Tuning a nanobody against a clostridial cysteine-rich VLP domain

How does a binder bury hydrophobic side chains on a surface that also carries charges and exposed backbone? This site on a cysteine-rich VLP domain-containing protein from Clostridium mixes all three, and any polar group cut off from water needs a new partner. We follow variants of a 123-residue nanobody against it. Every structure and outcome here is computed, and none has been checked by experiment.

The target sequence is: MRKVDNCKACSASVNVPQKDIDKALEDLKRIKKIKLADDETYIDRLKICSSCQCLEYNTTCNQCGCIVQIKAKVKDSRCPYPKNSKW

The starting nanobody is: EVQLVESGGGLVQPGGSLRLSCAASGFLFSFFSMSWVRQAPGKGLEWVATISAKGRVTWYVDSVKGRFTISRDNAKKSLYLQMNSLRAEDTAVYYCAANSLLGGPRDLDFLYRGQGTLVTVSS

In silico complex, binder last:
Amino acid sequence: MRKVDNCKACSASVNVPQKDIDKALEDLKRIKKIKLADDETYIDRLKICSSCQCLEYNTTCNQCGCIVQIKAKVKDSRCPYPKNSKW
Amino acid sequence: EVQLVESGGGLVQPGGSLRLSCAASGFLFSFFSMSWVRQAPGKGLEWVATISAKGRVTWYVDSVKGRFTISRDNAKKSLYLQMNSLRAEDTAVYYCAANSLLGGPRDLDFLYRGQGTLVTVSS
């Protein structure tokens, strides 16, 4: 099975261990006003972020301030890119 | 249990300075952008400043730019607001808040918010 092409944000980086991302995602499931995106939406959002010039160190968007691996999993979330959300 | 506990508020003269602190626990602090928001007596909540999860990017409301500095220490799970050149209109309860993840860094929609610390700027 192949990773999504050129998706730097689809997996952990040296700055953010995958186990910490996994724990944060599990914690999100416990927040009752948070709805989770399905896997297809999540991967699509991460692919968009991985090509975005605003992504720093494969994890942090300089427009939203969040770790994209957790923001993208929130179903009702939107990219705060100026003028036009990229997702 | 998530906790955000603000401290450092008090009474200060115009032109003075204060440094607010916020101690966080019960969540992965370094994964969230964090904000300071404030509520003046009889007014609604106003967004003041946000700092990105890793601390590299900051945002400020125009009225505090150049006077306030937001910072964080992820190892200590702490958020700070250095307030210089204080004015009477800065009088408010200041709240530490974790961003909701729904929108952008200037939004007033938070996953977690503390109890607040009172800042009074008066002659």
């Amino acid at each position: 099975m192949r990773k999504v092409d050129n998706c730097k944000a689809c997996s952990a980086s040296v700055n953010v261990p995958q186990k910490d991302i996994d724990k944060a995602l599990e914690d999100l499931k416990r927040i009752k006003k948070i709805k989770l995106a399905d896997d297809e939406t999540y991967i699509d959002r991460l692919k968009i972020c991985s090509s975005c010039q605003c992504l720093e160190y494969n994890t942090t968007c300089n427009q939203c301030g969040c770790i994209v691996q957790i923001k993208a999993k929130v179903k009702d979330s939107r990219c705060p890119y100026p003028k036009n959300s990229k997702w | 249990e998530v906790q955000l506990v603000e401290s450092g508020g008090g009474l200060v003269q115009p032109g003075g300075s204060l440094r607010l602190s916020c101690a966080a626990s019960g969540f992965l602090f370094s994964f969230f952008s964090m904000s300071w928001v404030r509520q003046a007596p009889g007014k609604g909540l106003e967004w003041v400043a946000t700092i990105s999860a890793k601390g590299r990017v900051t945002w400020y409301v125009d009225s505090v730019k150049g006077r306030f500095t937001i910072s964080r220490d992820n190892a200590k799970k702490s958020l700070y607001l250095q307030m210089n050149s204080l004015r009477a209109e800065d009088t408010a309860v200041y709240y530490c808040a974790a961003n909701s993840l729904l929108g952008g860094p200037r939004d007033l929609d938070f996953l977690y918010r503390g109890q607040g610390t009172l800042v009074t700027v008066s002659s």

Numbering runs sequentially along each chain and follows no antibody scheme. Each trial mutates the best binder so far, called the parent sequence. At the start, the binder's CDR1 loop lies against the target helix around Ala24, CDR2 covers the target loop around Gly65, and CDR3 follows target Ile70 to Arg78.

Trial 1 changes Lys54 to Pro in CDR2, where the lysine rests against target Ile67. If we introduce this mutation, predicted binding holds about steady. Proline touches target Thr60 instead, apparently an even trade, and the parent sequence stays.

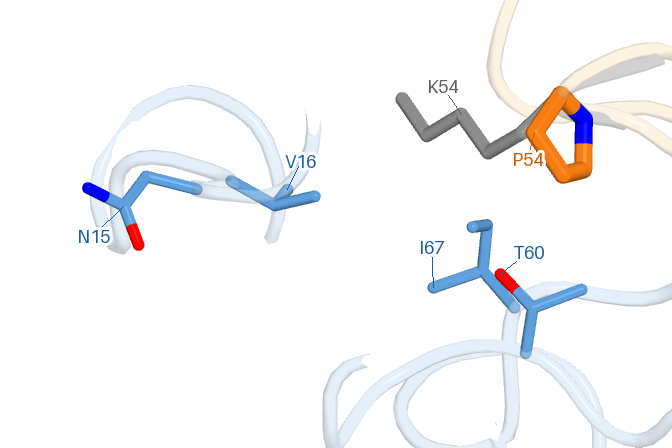
Lys54 to Pro, with the old side chain in gray, the new one in orange, and target Asn15, Val16, Thr60 and Ile67 in blue. Only one of the repeated predictions is pictured each time, with dashes for its possible hydrogen bonds; the text counts only contacts that most of the models share.

Trial 2 combines Trp59 to His, Leu102 to Tyr and Gly103 to Tyr. In CDR2, Trp59 covers target Gln63 and Gly65. In CDR3, Leu102 touches target Asp76 and makes backbone hydrogen bonds to target Lys71, Ser77 and Arg78, while the Gly103 backbone also bonds to that lysine. The binder bearing these mutations is predicted to stick worse than the parent sequence. It cannot be placed reliably on the target, so no contacts explain the loss.

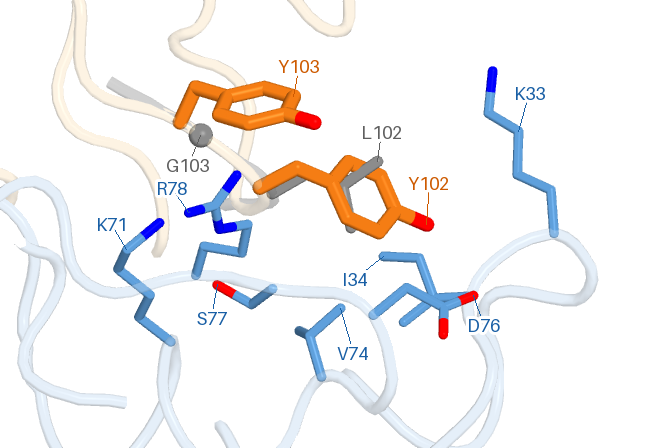
Leu102 to Tyr and Gly103 to Tyr, near target Lys71, Asp76, Ser77 and Arg78.

Trial 3 tries Lys54 to Leu and Leu102 to Lys, replacing the residues against target Ile67 and Asp76 respectively. The prediction is enhanced binding, and this becomes the parent sequence. Leu54 meets target Val14 and Val16, while Lys102 keeps the backbone bonds and adds a salt bridge to target Asp76. Both side chains suit their neighbors, so either or both may contribute.

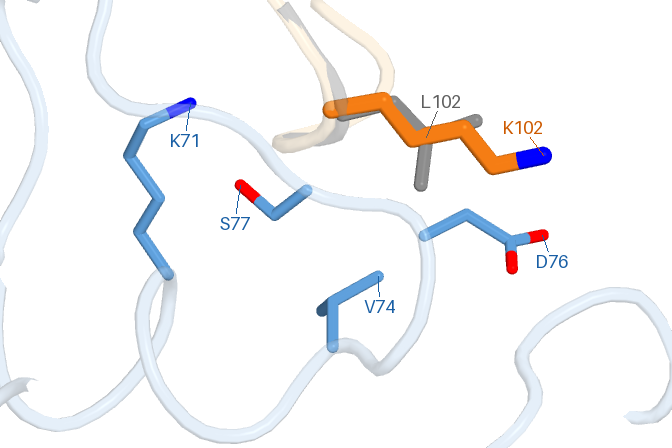
Leu102 to Lys, with target Lys71, Val74, Asp76 and Ser77.

Trial 4 changes Phe31 to Met in CDR1, where the ring sits among target Val16, Asp20, Ile21, Ala24, Ile67 and Ile70. With this mutation we see tighter predicted binding, and it is carried forward. Methionine still reaches target Val16, Asp20, Ala24 and Ile70. It gains no new partner, but a flexible chain may fit this largely hydrophobic patch more comfortably than a rigid ring.

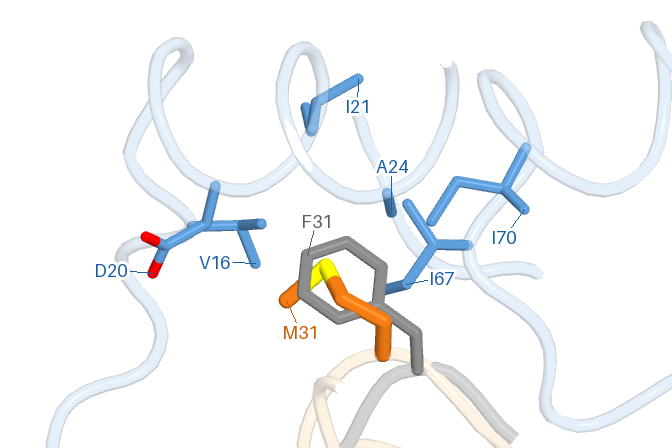
Phe31 to Met, among target Val16, Asp20, Ile21, Ala24, Ile67 and Ile70.

Trial 5 pairs Leu54 to Gln with Arg56 to Gly in CDR2. Leu54 now touches target Val14, Val16 and Thr60, and Arg56 leans on target Val14 and hydrogen-bonds to target Tyr57. This binder is expected to stick about as well as the parent sequence, which is retained. Gln54 stays against target Val16 and pairs its backbone with that of target Ala12, while Gly56 makes no lasting contact. The new bond may offset the losses, or the arginine may contribute little.

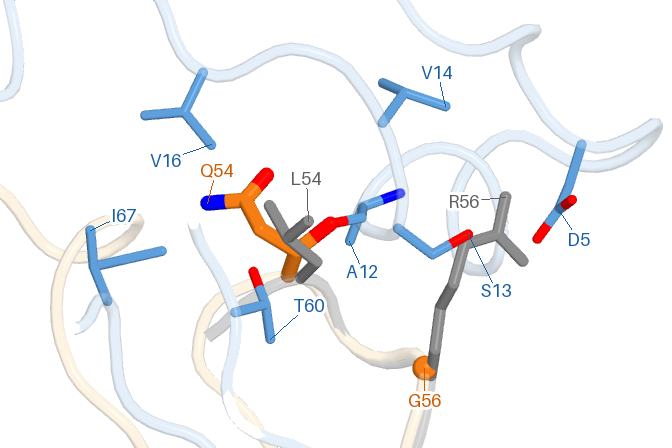
Leu54 to Gln and Arg56 to Gly, near target Ala12, Val14, Val16 and Thr60.

Trial 6 makes Leu101 to Asp and Lys102 to Pro in CDR3. Leu101 lies against target Ile70 and Val74, Lys102 pairs with target Asp76, and both make backbone hydrogen bonds. The prediction is greatly reduced binding, with no dependable model of the complex. A charge on a hydrophobic patch and a proline in hydrogen-bonded backbone are both plausible causes.

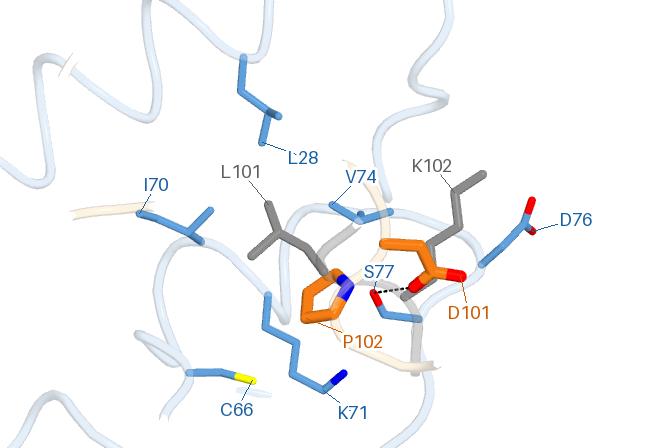
Leu101 to Asp and Lys102 to Pro, with target Ile70, Lys71, Val74 and Asp76.

Trial 7 changes Ala53 to Asn in CDR2. The alanine touches target Ile67 and bonds backbone to backbone with target Gly65. If we introduce asparagine, modelled binding loosens. Both contacts survive, but binder Leu54 trades target Val16 for Tyr57, and binder Arg56 leaves target Val14. The larger side chain may be nudging the loop aside.

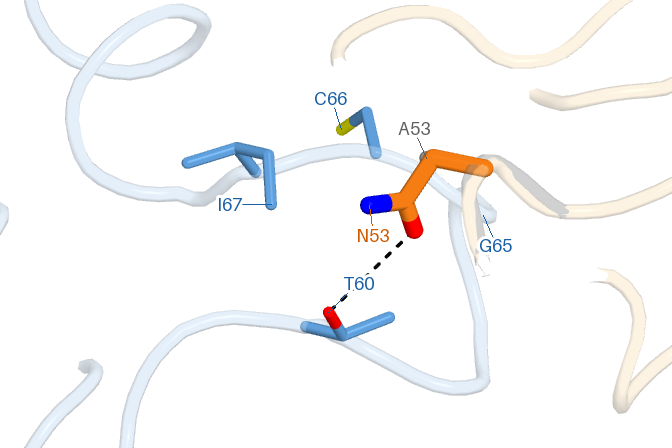
Ala53 to Asn, beside target Thr60, Gly65, Cys66 and Ile67.

Trial 8 changes Ser33 to Leu, at a CDR1 position resting on target Gly65. The binder bearing leucine is predicted to hold less well than the parent sequence. Leu33 additionally reaches target Cys66, but binder Trp59 loses target Gly65, binder Leu101 loses its bond to target Ser77, and the salt bridge to target Asp76 breaks. Extra bulk here probably props the surfaces apart.

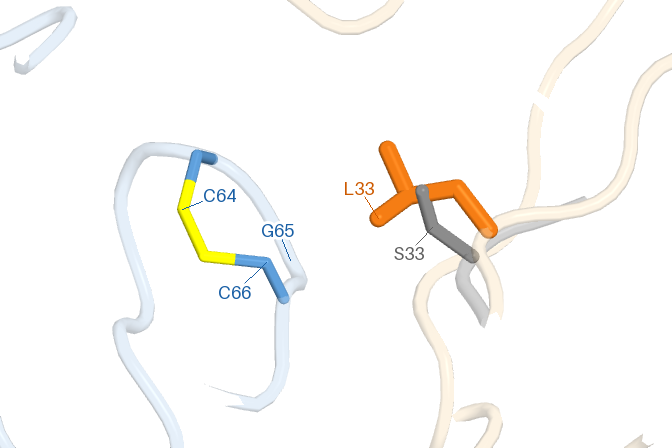
Ser33 to Leu, beside target Cys64, Gly65 and Cys66.

Trial 9 combines Ser33 to Gly with Ser52 to Thr, replacing serines that both touch target Gly65. The calculation calls for reduced binding. Gly33 only grazes that glycine, while Thr52 maintains contact. Binder Trp59 and Leu101 gain target Asn62 and Cys66 respectively, and binder Arg56 loses target Val14. These mixed shifts do not clearly explain the result.

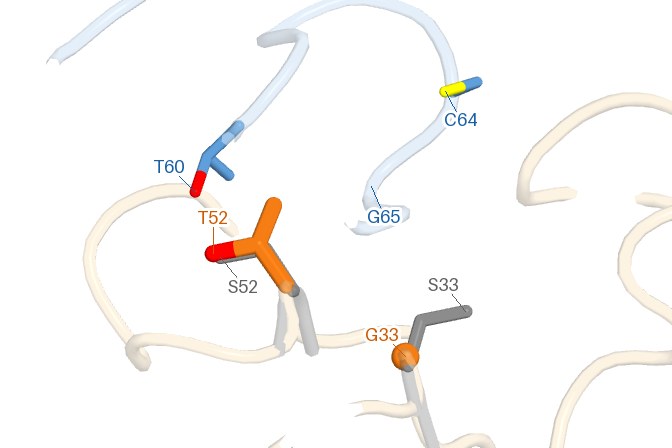
Ser33 to Gly and Ser52 to Thr, with target Thr60, Cys64 and Gly65.

Trial 10 makes Lys102 to Pro alone, replacing the residue that pairs with target Asp76 and bonds through its backbone to target Lys71, Ser77 and Arg78. With proline we see far looser predicted binding. All those interactions give way to a contact with target Val74, and binder Leu101 also loses its bond to target Ser77. Proline lacks both a charge and an amide hydrogen, and it constrains the backbone, which likely explains the damage. It could account for much of the loss in trial 6.

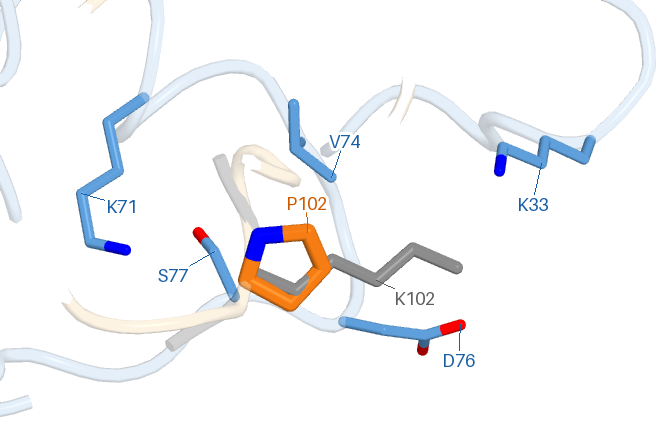
Lys102 to Pro, with target Lys71, Val74, Asp76 and Ser77.

Trial 11 joins Met31 to Ile with Ala53 to Leu. Met31 touches target Val16, Asp20, Ala24 and Ile70, and Ala53 sits by target Gly65 and Ile67. This binder is predicted to stick far worse than the parent sequence. Its Ile31 gives up target Val16 and Asp20 for Ile67, and its Leu53 adds target Cys66. Binder Leu54 loses target Val16, and the salt bridge to target Asp76 disappears. Crowding at position 53 would fit trial 7, though the branched isoleucine may share the blame.

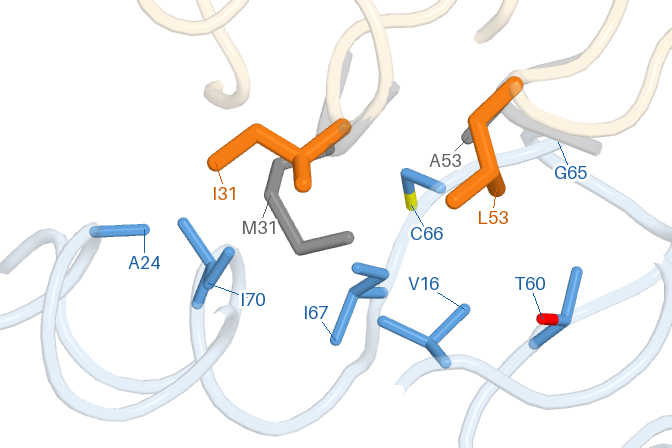
Met31 to Ile and Ala53 to Leu, near target Val16, Ala24, Gly65, Ile67 and Ile70.

Trial 12 tries Ala53 to Ser, again beside target Gly65 and Ile67. The prediction is essentially unchanged binding, so alanine stays. Serine keeps the contacts and adds a hydrogen bond to the target Gly65 backbone, while binder Asp107 gains a salt bridge to target Arg78. Serine seems small enough to fit, and the new polar bonds may only repay the cost of shedding water.

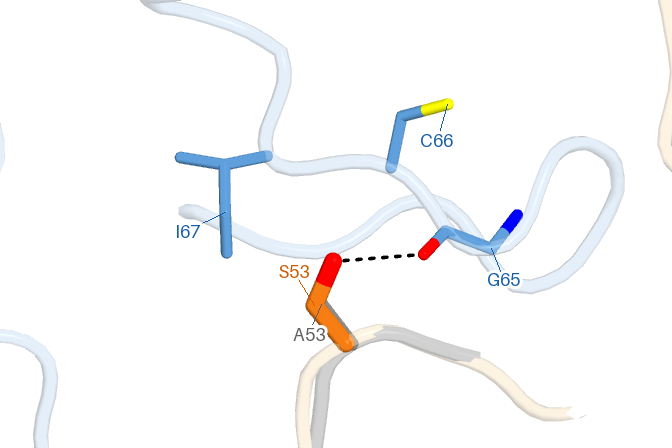
Ala53 to Ser, beside target Gly65, Cys66 and Ile67.

Trial 13 combines Leu54 to Met with Lys102 to Glu. The leucine touches target Val14, Val16 and Thr60, and the lysine pairs with target Asp76. If we introduce both, computed binding weakens. Met54 keeps the valines and exchanges target Thr60 for Ile67. Glu102 loses the backbone bond to target Ser77 and puts a negative charge beside target Asp76. Repulsion is the likelier cause, although the trial does not isolate it.

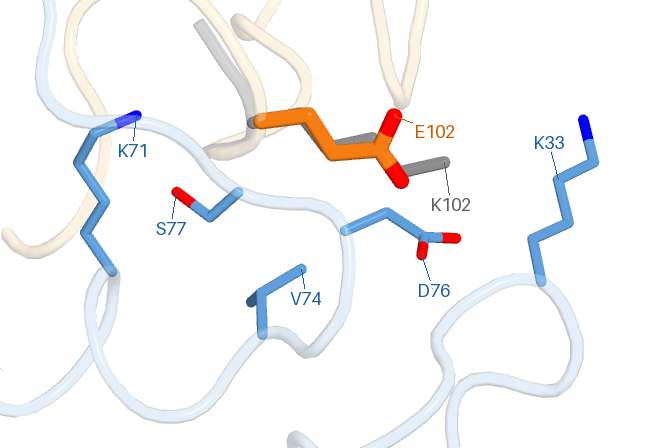
Lys102 to Glu, with target Lys71, Val74, Asp76 and Ser77.

Trial 14 makes Ser52 to Gly, Leu101 to Phe and Gly103 to Arg. Ser52 touches target Gly65, Leu101 lies on target Ile70 and Val74, and the Gly103 backbone bonds to target Lys71. The resulting binder is predicted to stick better and becomes the parent sequence. Phe101 lies across target Ile70, Lys71 and Val74, whereas Gly52 and Arg103 only brush the target. Binder Leu54 gains target Tyr57, but positions 101 and 102 lose their bonds to target Ser77. Broader packing or extra room in CDR2 may help, and no single mutation can take the credit.

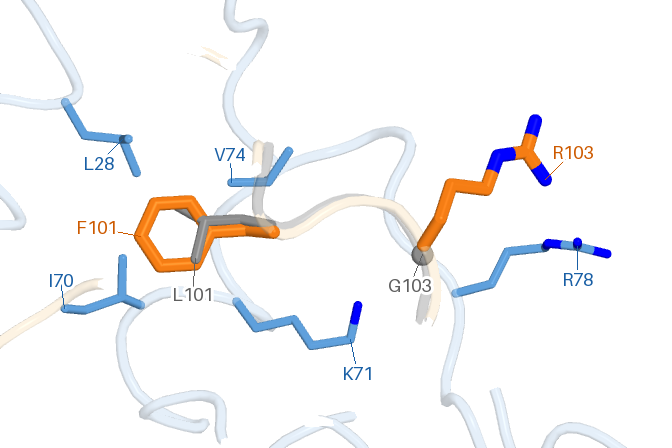
Leu101 to Phe and Gly103 to Arg, near target Ile70, Lys71, Val74 and Arg78.

Trial 15 makes Leu28 to Val, Trp59 to Leu and Leu111 to Val, one in each CDR. Binder Leu28 touches target Lys23 and Ala24, Trp59 spans target Gln63 to Gly65, and Leu111 meets target Ile31 and Ile34. The prediction is sharply reduced binding. Val28 keeps target Lys23 and gains a backbone bond to target Asp27, but Leu59 and Val111 scarcely reach the surface, and binder Leu54 loses target Val14, Tyr57 and Thr60. The smaller side chains probably sacrifice too much packing, despite some gains by binder Ser33 and Phe101.

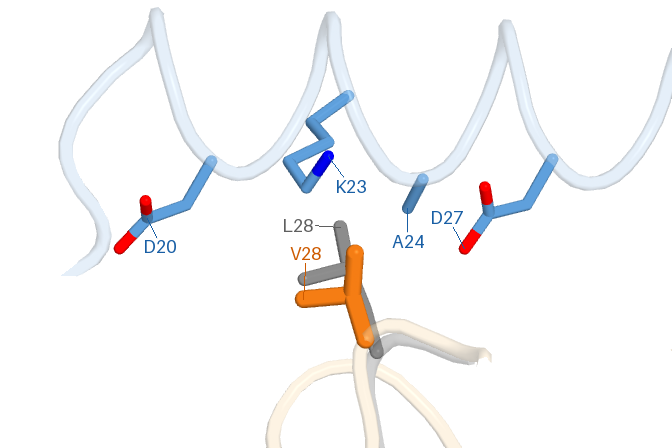
Leu28 to Val, beside target Asp20, Lys23, Ala24 and Asp27.

Trial 16 pairs Leu28 to Thr, beside target Lys23 and Ala24, with Phe101 to Leu, against target Ile70, Lys71 and Val74. With these we see tighter predicted binding, and both enter the parent sequence. Thr28 touches target Ala24 and hydrogen-bonds to target Asp27 through backbone and side chain. Leu101 keeps the ring's partners and regains the bond to target Ser77. Binder Phe32 and Arg103 gain contacts, while binder Lys102 loses target Lys71 and Val74. A hydroxyl suits the nearby carboxylate, but either mutation could drive the gain.

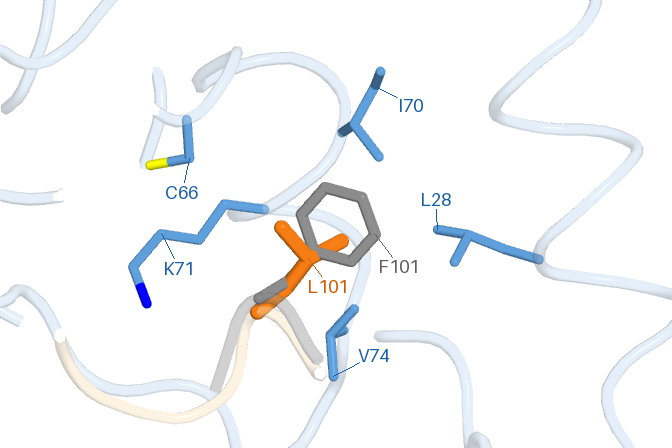
Phe101 to Leu, among target Leu28, Cys66, Ile70, Lys71 and Val74.

Trial 17 combines Gly52 to Tyr with Lys102 to Asp. The glycine skims target Gly65, and the lysine holds target Asp76 and Arg78. This binder is expected to stick far worse than the parent sequence. It shifts on the target, with Tyr52 against target Cys64 and Gly65 and Asp102 touching only target Ser77. Binder Met31 and Phe32 both lose target Ile70. Crowding in CDR2 and repulsion from target Asp76 may both contribute.

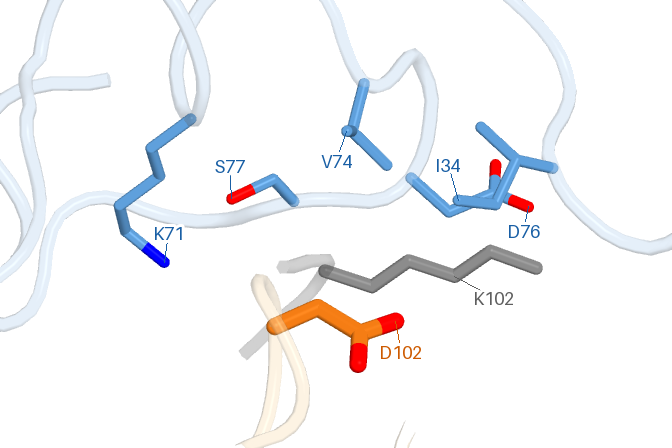
Lys102 to Asp, with target Lys71, Val74, Asp76 and Ser77.

The best design is that of trial 16, predicted to bind far better than the start. It carries Leu28 to Thr, Phe31 to Met, Ser52 to Gly, Lys54 to Leu, Leu102 to Lys and Gly103 to Arg.

Its sequence is: EVQLVESGGGLVQPGGSLRLSCAASGFTFSMFSMSWVRQAPGKGLEWVATIGALGRVTWYVDSVKGRFTISRDNAKKSLYLQMNSLRAEDTAVYYCAANSLKRGPRDLDFLYRGQGTLVTVSS

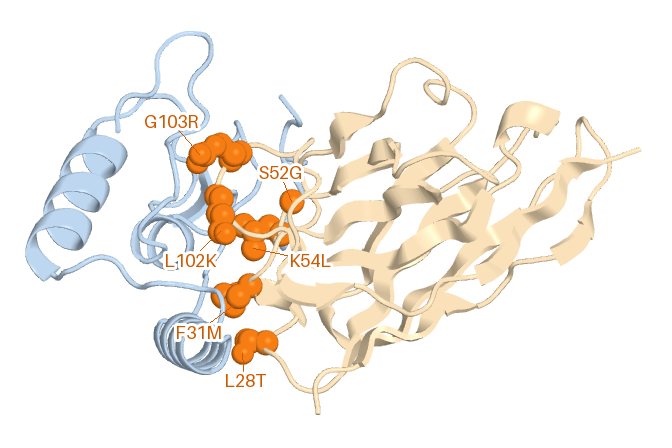
The final complex, with the target in pale blue, the binder in pale orange, and side chains that differ from the start as orange spheres.

The predictions favor hydrophobic side chains on this target's nonpolar patches: binder Met31 against target Val16, Ala24 and Ile70, and leucine or phenylalanine at binder position 101 against target Ile70 and Val74. They also favor keeping binder Trp59 and Leu111 large, though those were shrunk only in combination. Binder position 54 takes leucine well but is fairly tolerant. For polar partners, the favored design offers Lys102 to target Asp76 and Thr28 to target Asp27, with backbone hydrogen bonds from binder positions 53 and 101 to 103.

Around target Gly65, the predictions favor small residues at binder positions 33, 52 and 53. They argue against bulk there, and against proline or a negative charge at binder position 102.